Student: The target is 2-amino-4-hydroxy-6-hydroxymethyldihydropteridine diphosphokinase, from the Terrabacteria group.

Target sequence: MNYILLSVGSNINPVENFKAASDILAEEQILIDCSSAIVTKPCGYQHQADFLNAAFYLKTSMDHSTLNCSLKGIEKRLGRIKTPIKSGPRTIDLDIIVWNGQIVRDEFYHYEYVQIPICQLAQKHGVML

Starting binder: MEEKPFHGFSDKSVRILLNLIMSVPDPEQKQSLLKEYFNIIRRDIKRFGKKHKEVLKRELELFFEFFDEEGGDVGDEFREELEKIMRELESV

Predicted complex (target, then binder):
């Protein structure tokens, strides 16, 4: 079994897309926990909802490349399934940040909305980064 | 894109999403996110309430269970709104 800290973000219908993503992840993987949320007002013009960021703690039997492919598939499905409003860019981002205690994406070092939720779960679950 | 199928939900994902929303420190933002969730449920009742009444009722029961466990952490306004949504579901 592999242990993952996943960064999750949405700036288009974030409650709906977080719900859909968590439903799929709970069905397809072992969803252990989620972090506290970071909510920010969007800086851009086209979004009417707040930007929502969090981290999920997962267990999976998949290897890194297989899980990453599965997550990209979820992002595509949610971009196709969502509301009658024409599809924009991504409705949900699902990025592997920590793989078995190893940081694998540089976004962790550059963005507080990635770092803070990930560190919260890592501290809570004894994951040494 | 018409009449998308009803997919349901898992009990665990409902609890995770509620915990996430309730973790938002700003009360106004928390209330806004919770109202968005209620609006999603109302939409599902309108679309799927006749055929999937028991599944939607289960989701609402999970909300009541969650808020009972939190010791009334959610204000009376939201509990009253949940009760209205439940009556709406029962009437379909």
């Amino acid at each position: 079994m592999n242990y993952i800290l996943l960064s999750v973000g949405s700036n288009i219908n974030p409650v709906e897309n977080f719900k859909a993503a968590s439903d799929i992840l709970a069905e397809e993987q072992i969803l252990i926990d989620c972090s506290s949320a970071i909510v920010t007002k969007p800086c851009g013009y086209q979004h009417q909802a707040d930007f929502l960021n969090a981290a999920f703690y997962l267990k999976t039997s998949m290897d890194h490349s297989t899980l990453n492919c599965s997550l990209k598939g979820i992002e595509k499905r949610l971009g196709r399934i969502k509301t009658p409003i024409k599809s924009g860019p991504r409705t949900i981002d699902l990025d592997i940040i920590v793989w078995n205690g190893q940081i694998v994406r540089d976004e962790f070092y550059h963005y507080e909305y990635v770092q803070i939720p990930i560190c919260q779960l890592a501290q809570k679950h004894g994951v040494m980064l | 894109m018409e009449e998308k199928p009803f997919h349901g939900f898992s009990d665990k994902s409902v609890r995770i999403l509620l915990n996430l929303i309730m973790s938002v420190p700003d009360p106004e933002q928390k209330q806004s996110l919770l109202k968005e969730y209620f609006n999603i449920i109302r939409r599902d009742i309108k679309r799927f309430g006749k055929k999937h009444k028991e599944v939607l009722k289960r989701e609402l029961e999970l909300f009541f269970e969650f808020f009972d466990e939190e010791g009334g952490d959610v204000g009376d306004e939201f509990r009253e709104e949940l009760e209205k949504i439940m009556r709406e579901l029962e009437s379909v």

All structures and binding outcomes here are computed, not measured.

The first mutant carries L20V and S23P. Binder Leu20 touches target Phe18 and Ala37, while binder Ser23 touches target Ser36 and hydrogen-bonds to Ala37's backbone. What is the predicted verdict: tighter, looser, or the same?

Tutor: Far looser, so the starting binder remains the reference, our best design so far. Val20 keeps its neighbors, adding target Cys34 and a backbone bond to Ala37, but Pro23 loses serine's hydrogen bond. Proline may also strain the first helix, though neither replacement can be blamed alone.

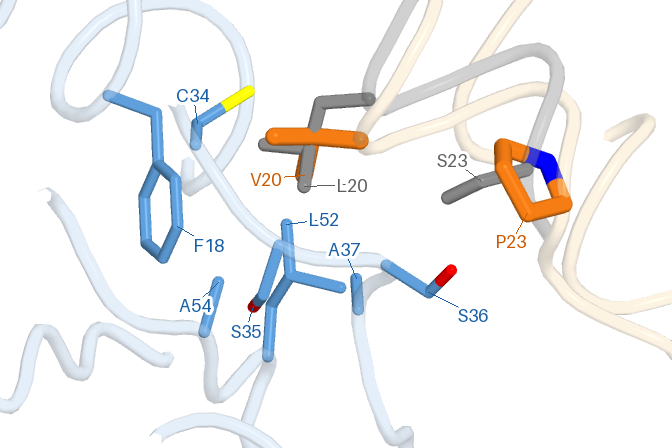
L20V and S23P, with old side chains gray, new ones orange, and target residues including Phe18, Ser36 and Ala37 blue. The close-ups each come from a single predicted structure, whose polar contacts are dashed; the text follows the consensus of the predictions, so the two can differ.

Student: Binder loop residue Phe9 grazes target Lys19 and Asp23. Is binding predicted to be tighter or looser after F9L?

Tutor: Neither, really, so Phe9 stays. Leucine settles against both residues, but binder Ser13 loses its hydrogen bond to target Asp23, perhaps offsetting the gain.

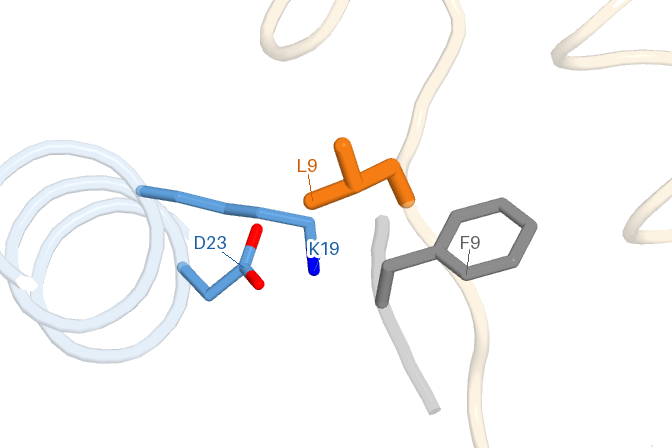
F9L beside target Lys19 and Asp23.

Student: Tyr37, in the binder's second helix, lies against target Val15 and Lys19. Is Y37D a predicted upgrade or downgrade?

Tutor: A large downgrade. The mutant cannot be placed reliably on the target. Presumably a short, charged aspartate cannot cover the nonpolar surface that the ring does.

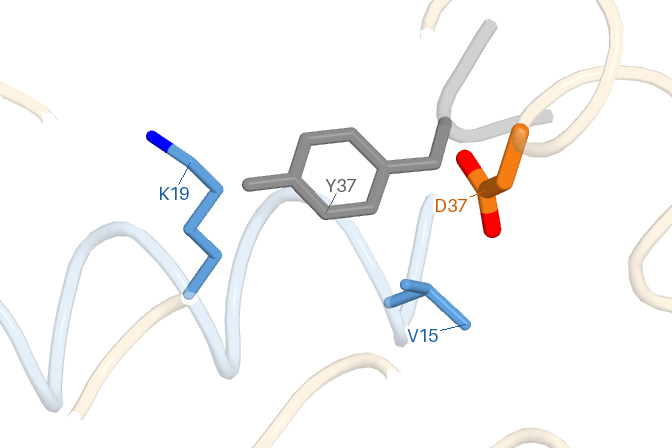
Y37D beside target Val15 and Lys19.

Student: Binder loop residue Val24 contacts target Val39. What is the computed verdict on V24I?

Tutor: About the same, and valine stays. Isoleucine also reaches target Ala37, but that extra contact seems to add little.

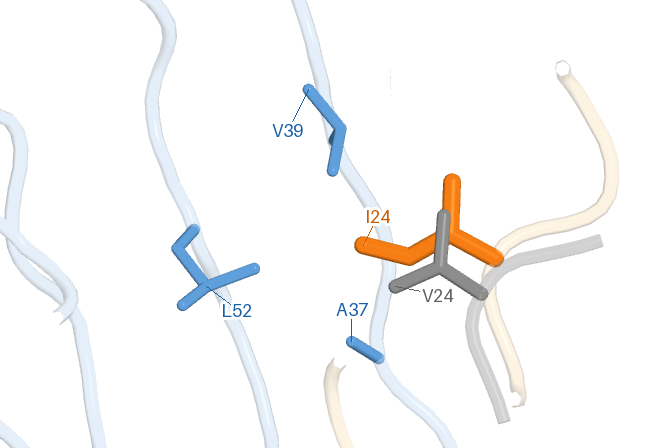
V24I with target Ala37, Val39 and Leu52.

Student: Binder Leu20 touches target Phe18 and Ala37, while Lys46, in the binder's second helix, has no lasting partner. Tighter or looser in the model after L20I with K46R?

Tutor: Tighter, and this mutant becomes the reference. Ile20 contacts target Phe18, Cys34 and Phe56, and binder Ile16 now reaches Phe56 too. Arg46 still has no lasting partner, so a better hydrophobic fit is plausible, but the two replacements' effects are not separated.

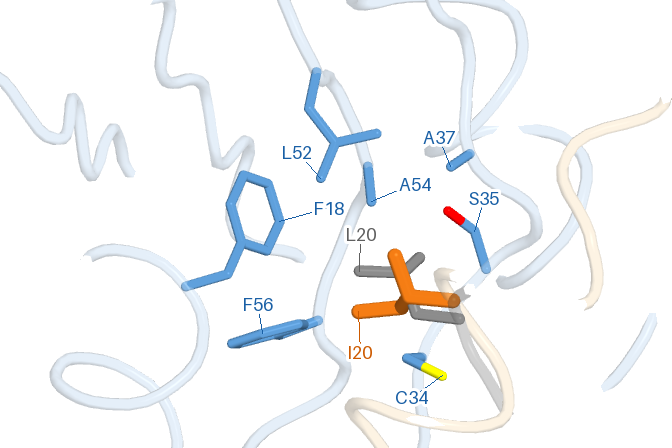
L20I among target Phe18, Cys34, Ala37 and Phe56.

Student: Binder Ser23 bonds to target Ala37's backbone; binder Glu36 touches target Asn13 and Val15, bonding to the latter's backbone. Is S23Y with E36T an expected upgrade or downgrade?

Tutor: A severe downgrade, with no dependable bound arrangement. Tyrosine may be too bulky for serine's spot, or threonine too short to stand in for glutamate.

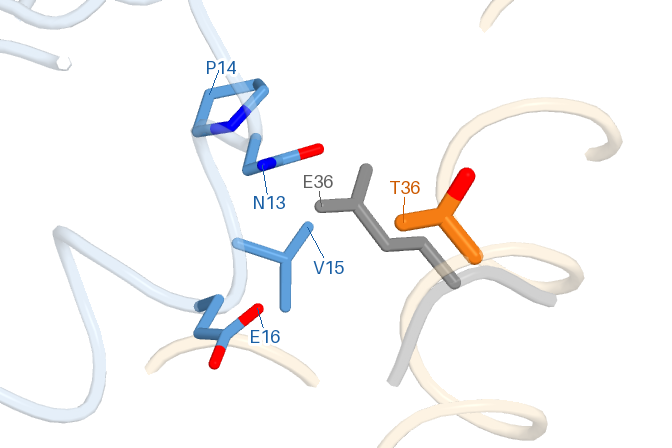
E36T overlaid on the earlier design's pose, near target Asn13 and Val15.

Student: Ser13, in the binder's first helix, touches target Ser22 and hydrogen-bonds to Asp23. Give a predicted verdict on S13A.

Tutor: Looser. Alanine still meets target Ser22 but has no hydroxyl for Asp23. That loss probably matters, even though binder Gln29 gains a hydrogen bond to target Asp50.

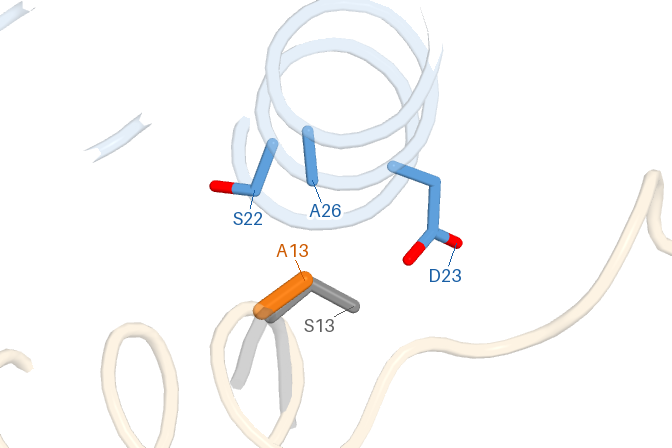
S13A facing target Ser22, Asp23 and Ala26.

Student: Arg43, in the binder's second helix, forms a salt bridge with target Glu16. Should we expect tighter or looser binding after R43T?

Tutor: Looser. Threonine makes no persistent contact, probably because it lacks both the reach and the positive charge to pair with glutamate.

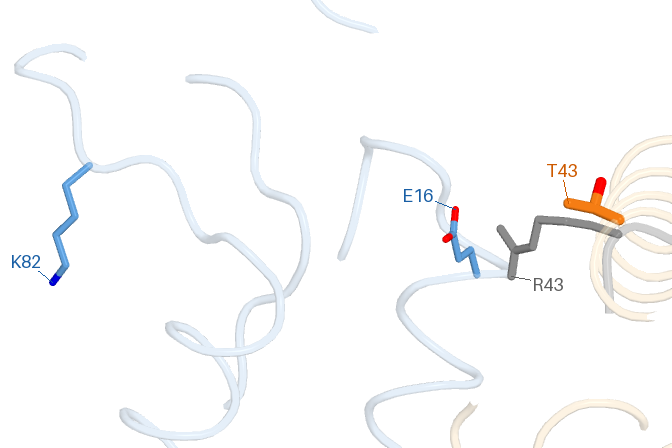
R43T with target Glu16 and Lys82.

Student: On that helix, Ile40 rests on target Val15 and Glu16, and binder Glu59 forms a salt bridge with target Lys19. Is I40W with E59M a modelled upgrade or downgrade?

Tutor: A major downgrade, leaving the binder's placement uncertain. Tryptophan may crowd the target helix, and methionine cannot form a salt bridge. Either or both could be responsible.

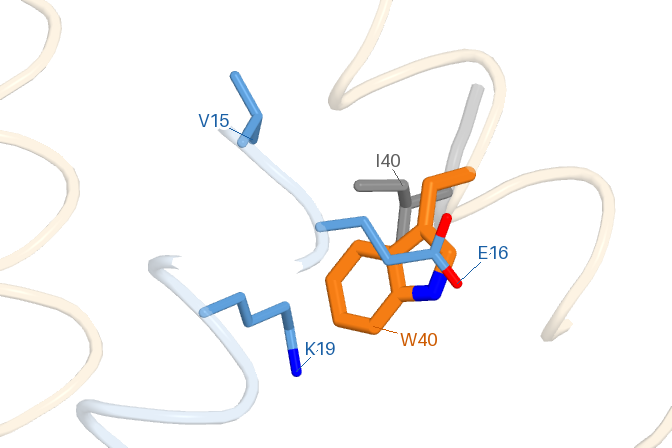
I40W overlaid on the earlier design's pose, near target Val15, Glu16 and Lys19.

Student: Binder Phe9 skims target Asp23, to which binder Ser13 hydrogen-bonds. What is the predicted verdict on F9H with S13A?

Tutor: Looser. His9 hydrogen-bonds to target Lys19 and Asp23, but serine's bond is gone and binder Lys12 loses its packing against target Ile32. The histidine apparently cannot rescue S13A.

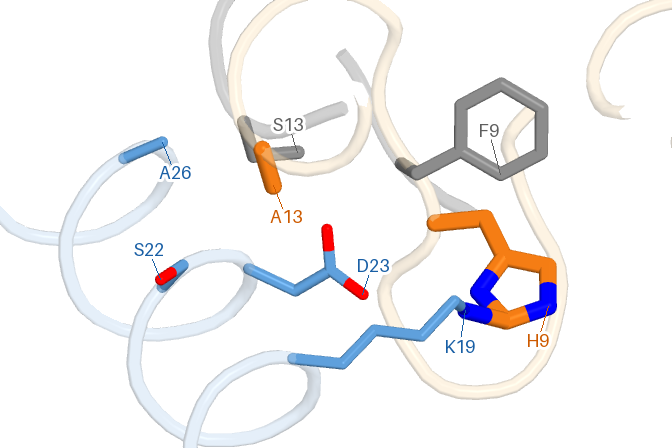
F9H and S13A near target Lys19, Ser22 and Asp23.

Student: Binder loop residue Gly8 hardly reaches target Asp23. Tighter or looser predicted binding after G8R?

Tutor: Neither, really, so glycine stays. Arginine also only brushes Asp23, suggesting that an opposite charge offers little without close pairing.

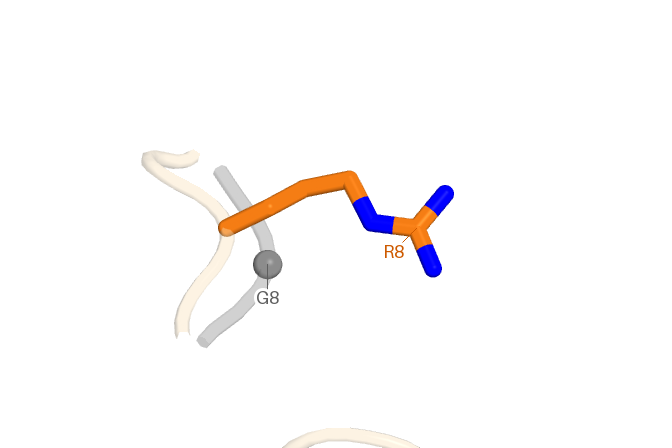
G8R, with no target residue near enough to draw.

Student: Leu33, in the binder's second helix, touches target Val15. For predicted binding, is L33M an upgrade or a downgrade?

Tutor: An upgrade, and it joins L20I and K46R in the reference. Methionine keeps Val15 and adds target Leu52, probably because its longer, flexible chain can span both. Binder Ile40 also gains target Lys19, although binder Ile21 and Glu36 give up some contacts.

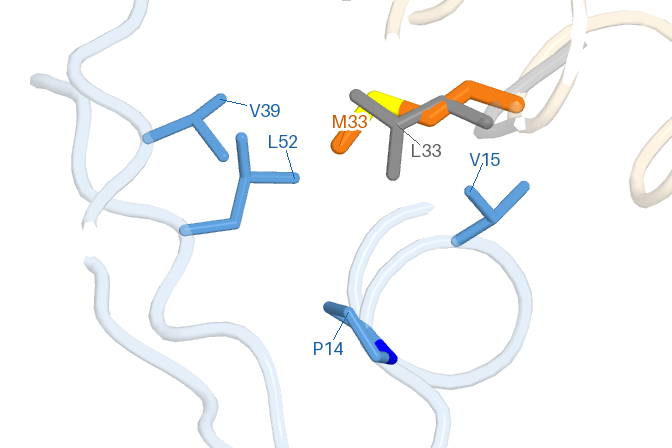
L33M among target Pro14, Val15, Val39 and Leu52.

Student: Ile16, in the binder's first helix, nestles against target Leu31, Asp33, Cys34 and Phe56. What is the computed verdict on I16Y?

Tutor: Looser. Tyrosine hydrogen-bonds to target Ile32's backbone, but binder Lys12 loses its own bond there, and position 16 no longer meets target Phe56. A compact, branched side chain seems to fit this patch better.

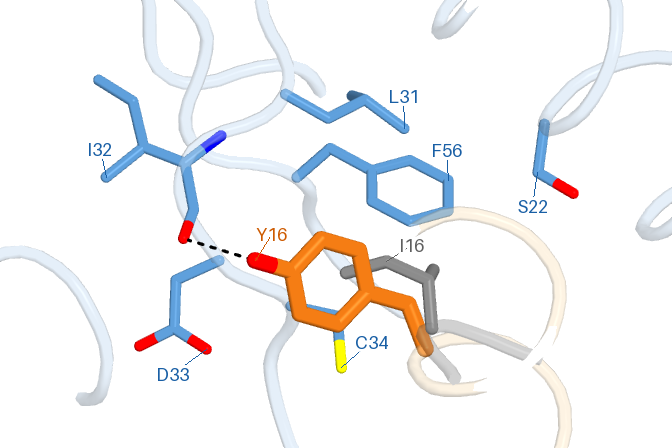
I16Y with target Leu31, Ile32, Cys34 and Phe56.

Student: Binder loop residue Ser10 makes only glancing contact with target Ala26. Tighter or looser in the model after S10Y?

Tutor: Much looser. Tyrosine lies against target Ala26 and Glu27, and binder Ser13 gains hydrogen bonds, so the contacts do not explain the drop.

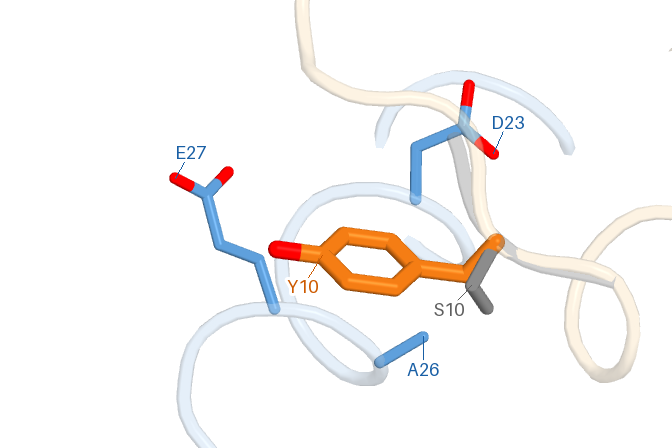
S10Y near target Asp23, Ala26 and Glu27.

Student: Binder Lys12 and Ser23 touch target Leu31 and Ser36 and bond to the backbones of Ile32 and Ala37, respectively. Is K12W with S23H a predicted upgrade or downgrade?

Tutor: A steep downgrade, with no trustworthy placement. Bulky rings may disrupt the hydrogen bonds at both ends of the first helix, though each one's share is unknown.

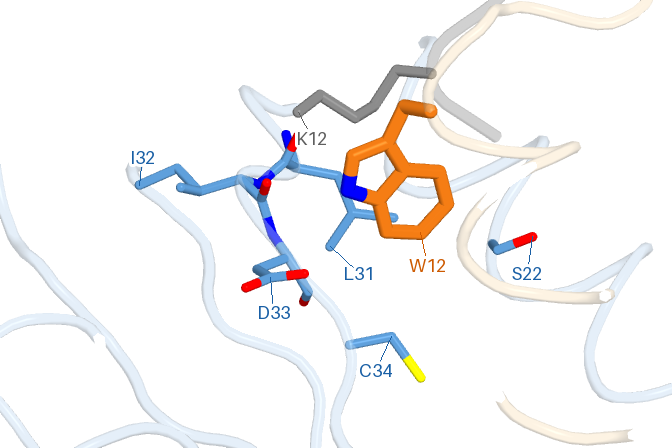
K12W beside target Leu31, Ile32 and Asp33.

Student: Binder Phe9 still just brushes target Asp23. Give a predicted verdict on F9Q.

Tutor: Looser. Glutamine only skims target Lys19 and Asp23, so the contacts reveal little. Since leucine is tolerated, this position may prefer a hydrophobic side chain.

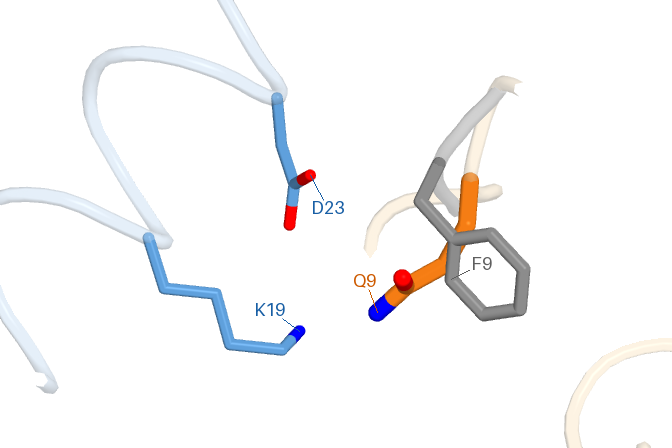
F9Q near target Lys19 and Asp23.

Student: Leu17, in the binder's first helix, leans on target Phe18 and Lys19. Is tighter or looser binding expected after L17E?

Tutor: Looser. Glutamate keeps both contacts and adds a hydrogen bond to Lys19's backbone. The cost of partly burying a charge beside Phe18 probably outweighs that bond.

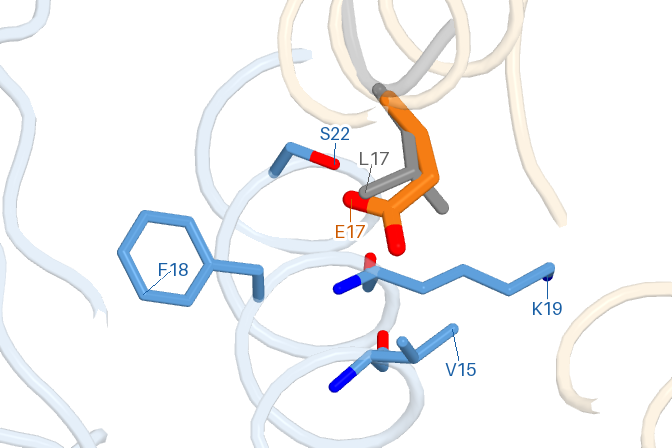
L17E facing target Val15, Phe18 and Lys19.

Student: Binder Phe9 grazes target Asp23, and binder Ile16 covers target Leu31, Asp33, Cys34 and Phe56. Is F9Q with I16N a computed upgrade or downgrade?

Tutor: A large downgrade. Gln9 stays marginal, and Asn16 retains only target Cys34. The drop exceeds that of F9Q alone, suggesting that polar asparagine suits this hydrophobic patch poorly.

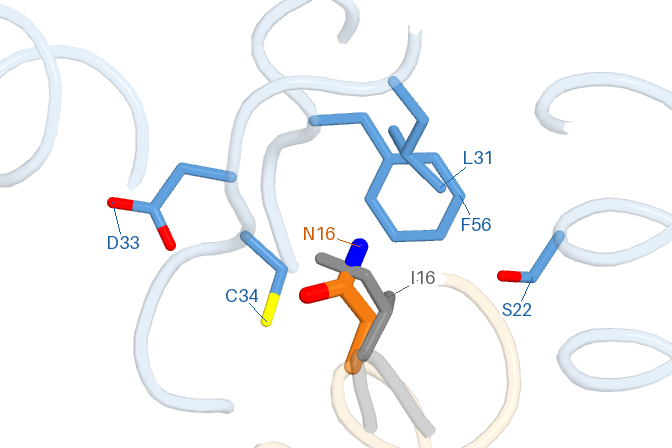
I16N with target Leu31, Asp33, Cys34 and Phe56.

Student: What about I16N at that same patch together with S13A, where serine touches target Ser22 and bonds to Asp23? What is the predicted verdict?

Tutor: Far looser. Ala13 keeps only target Ser22, and Asn16 only target Cys34. The polar and hydrophobic losses probably add up, despite a new bond from binder Glu36 to target Glu16's backbone.

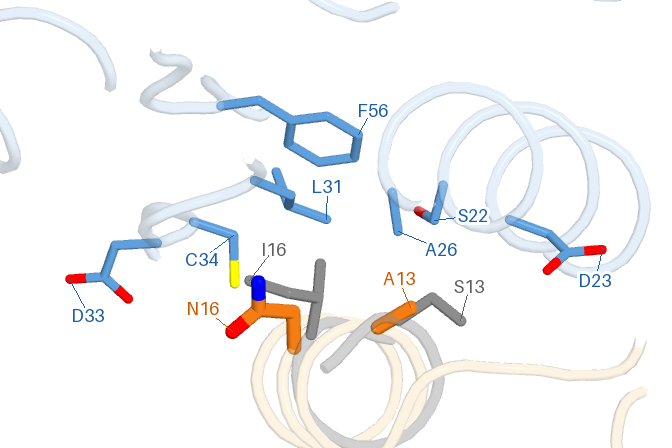
S13A and I16N near target Ser22, Asp23, Cys34 and Phe56.

Student: Which design comes out best overall?

Tutor: The one carrying L20I, L33M and K46R, which is predicted to bind far better than the start, with a confidently modelled interface.

Final binder: MEEKPFHGFSDKSVRILLNIIMSVPDPEQKQSMLKEYFNIIRRDIRRFGKKHKEVLKRELELFFEFFDEEGGDVGDEFREELEKIMRELESV

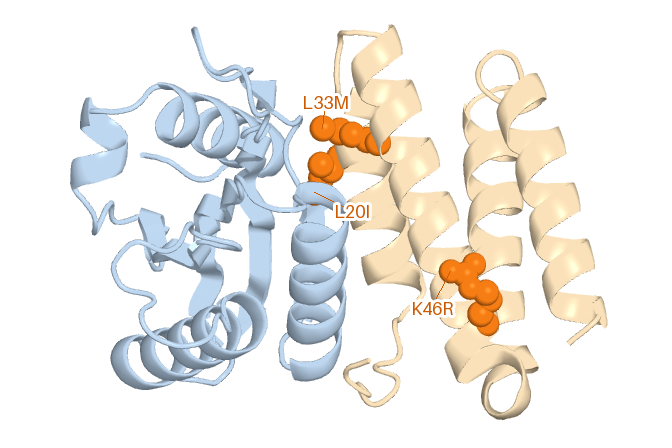
The final complex, with the target pale blue, the binder pale orange, and side chains that differ from the start as orange spheres.

Student: So what does this target want from a binder?

Tutor: The predictions favor a closely fitted hydrophobic center. On the binder's first helix, Ile16, Leu17 and Ile20 cover the patch around target Phe18, Leu31, Cys34 and Phe56. On the second, flexible Met33 spans target Val15 and Leu52, while the binder's aromatic Tyr37 and branched Ile40 lie against target Lys19.

Around that center, they favor well-placed polar partners: a small hydroxyl at binder position 13 for target Asp23, and a long, positive side chain at 43 for target Glu16. The best design also keeps binder Lys12 and Ser23 bonded to the target backbone and binder Glu59 paired with target Lys19, though the evidence for these comes only from double mutants.

They disfavor polar or charged replacements at binder positions 16, 17 and 37, glutamine at 9, and tyrosine at 10. Extra contacts in the loops bring no clear benefit, and a new hydrogen bond does not appear to repay a poorer hydrophobic fit.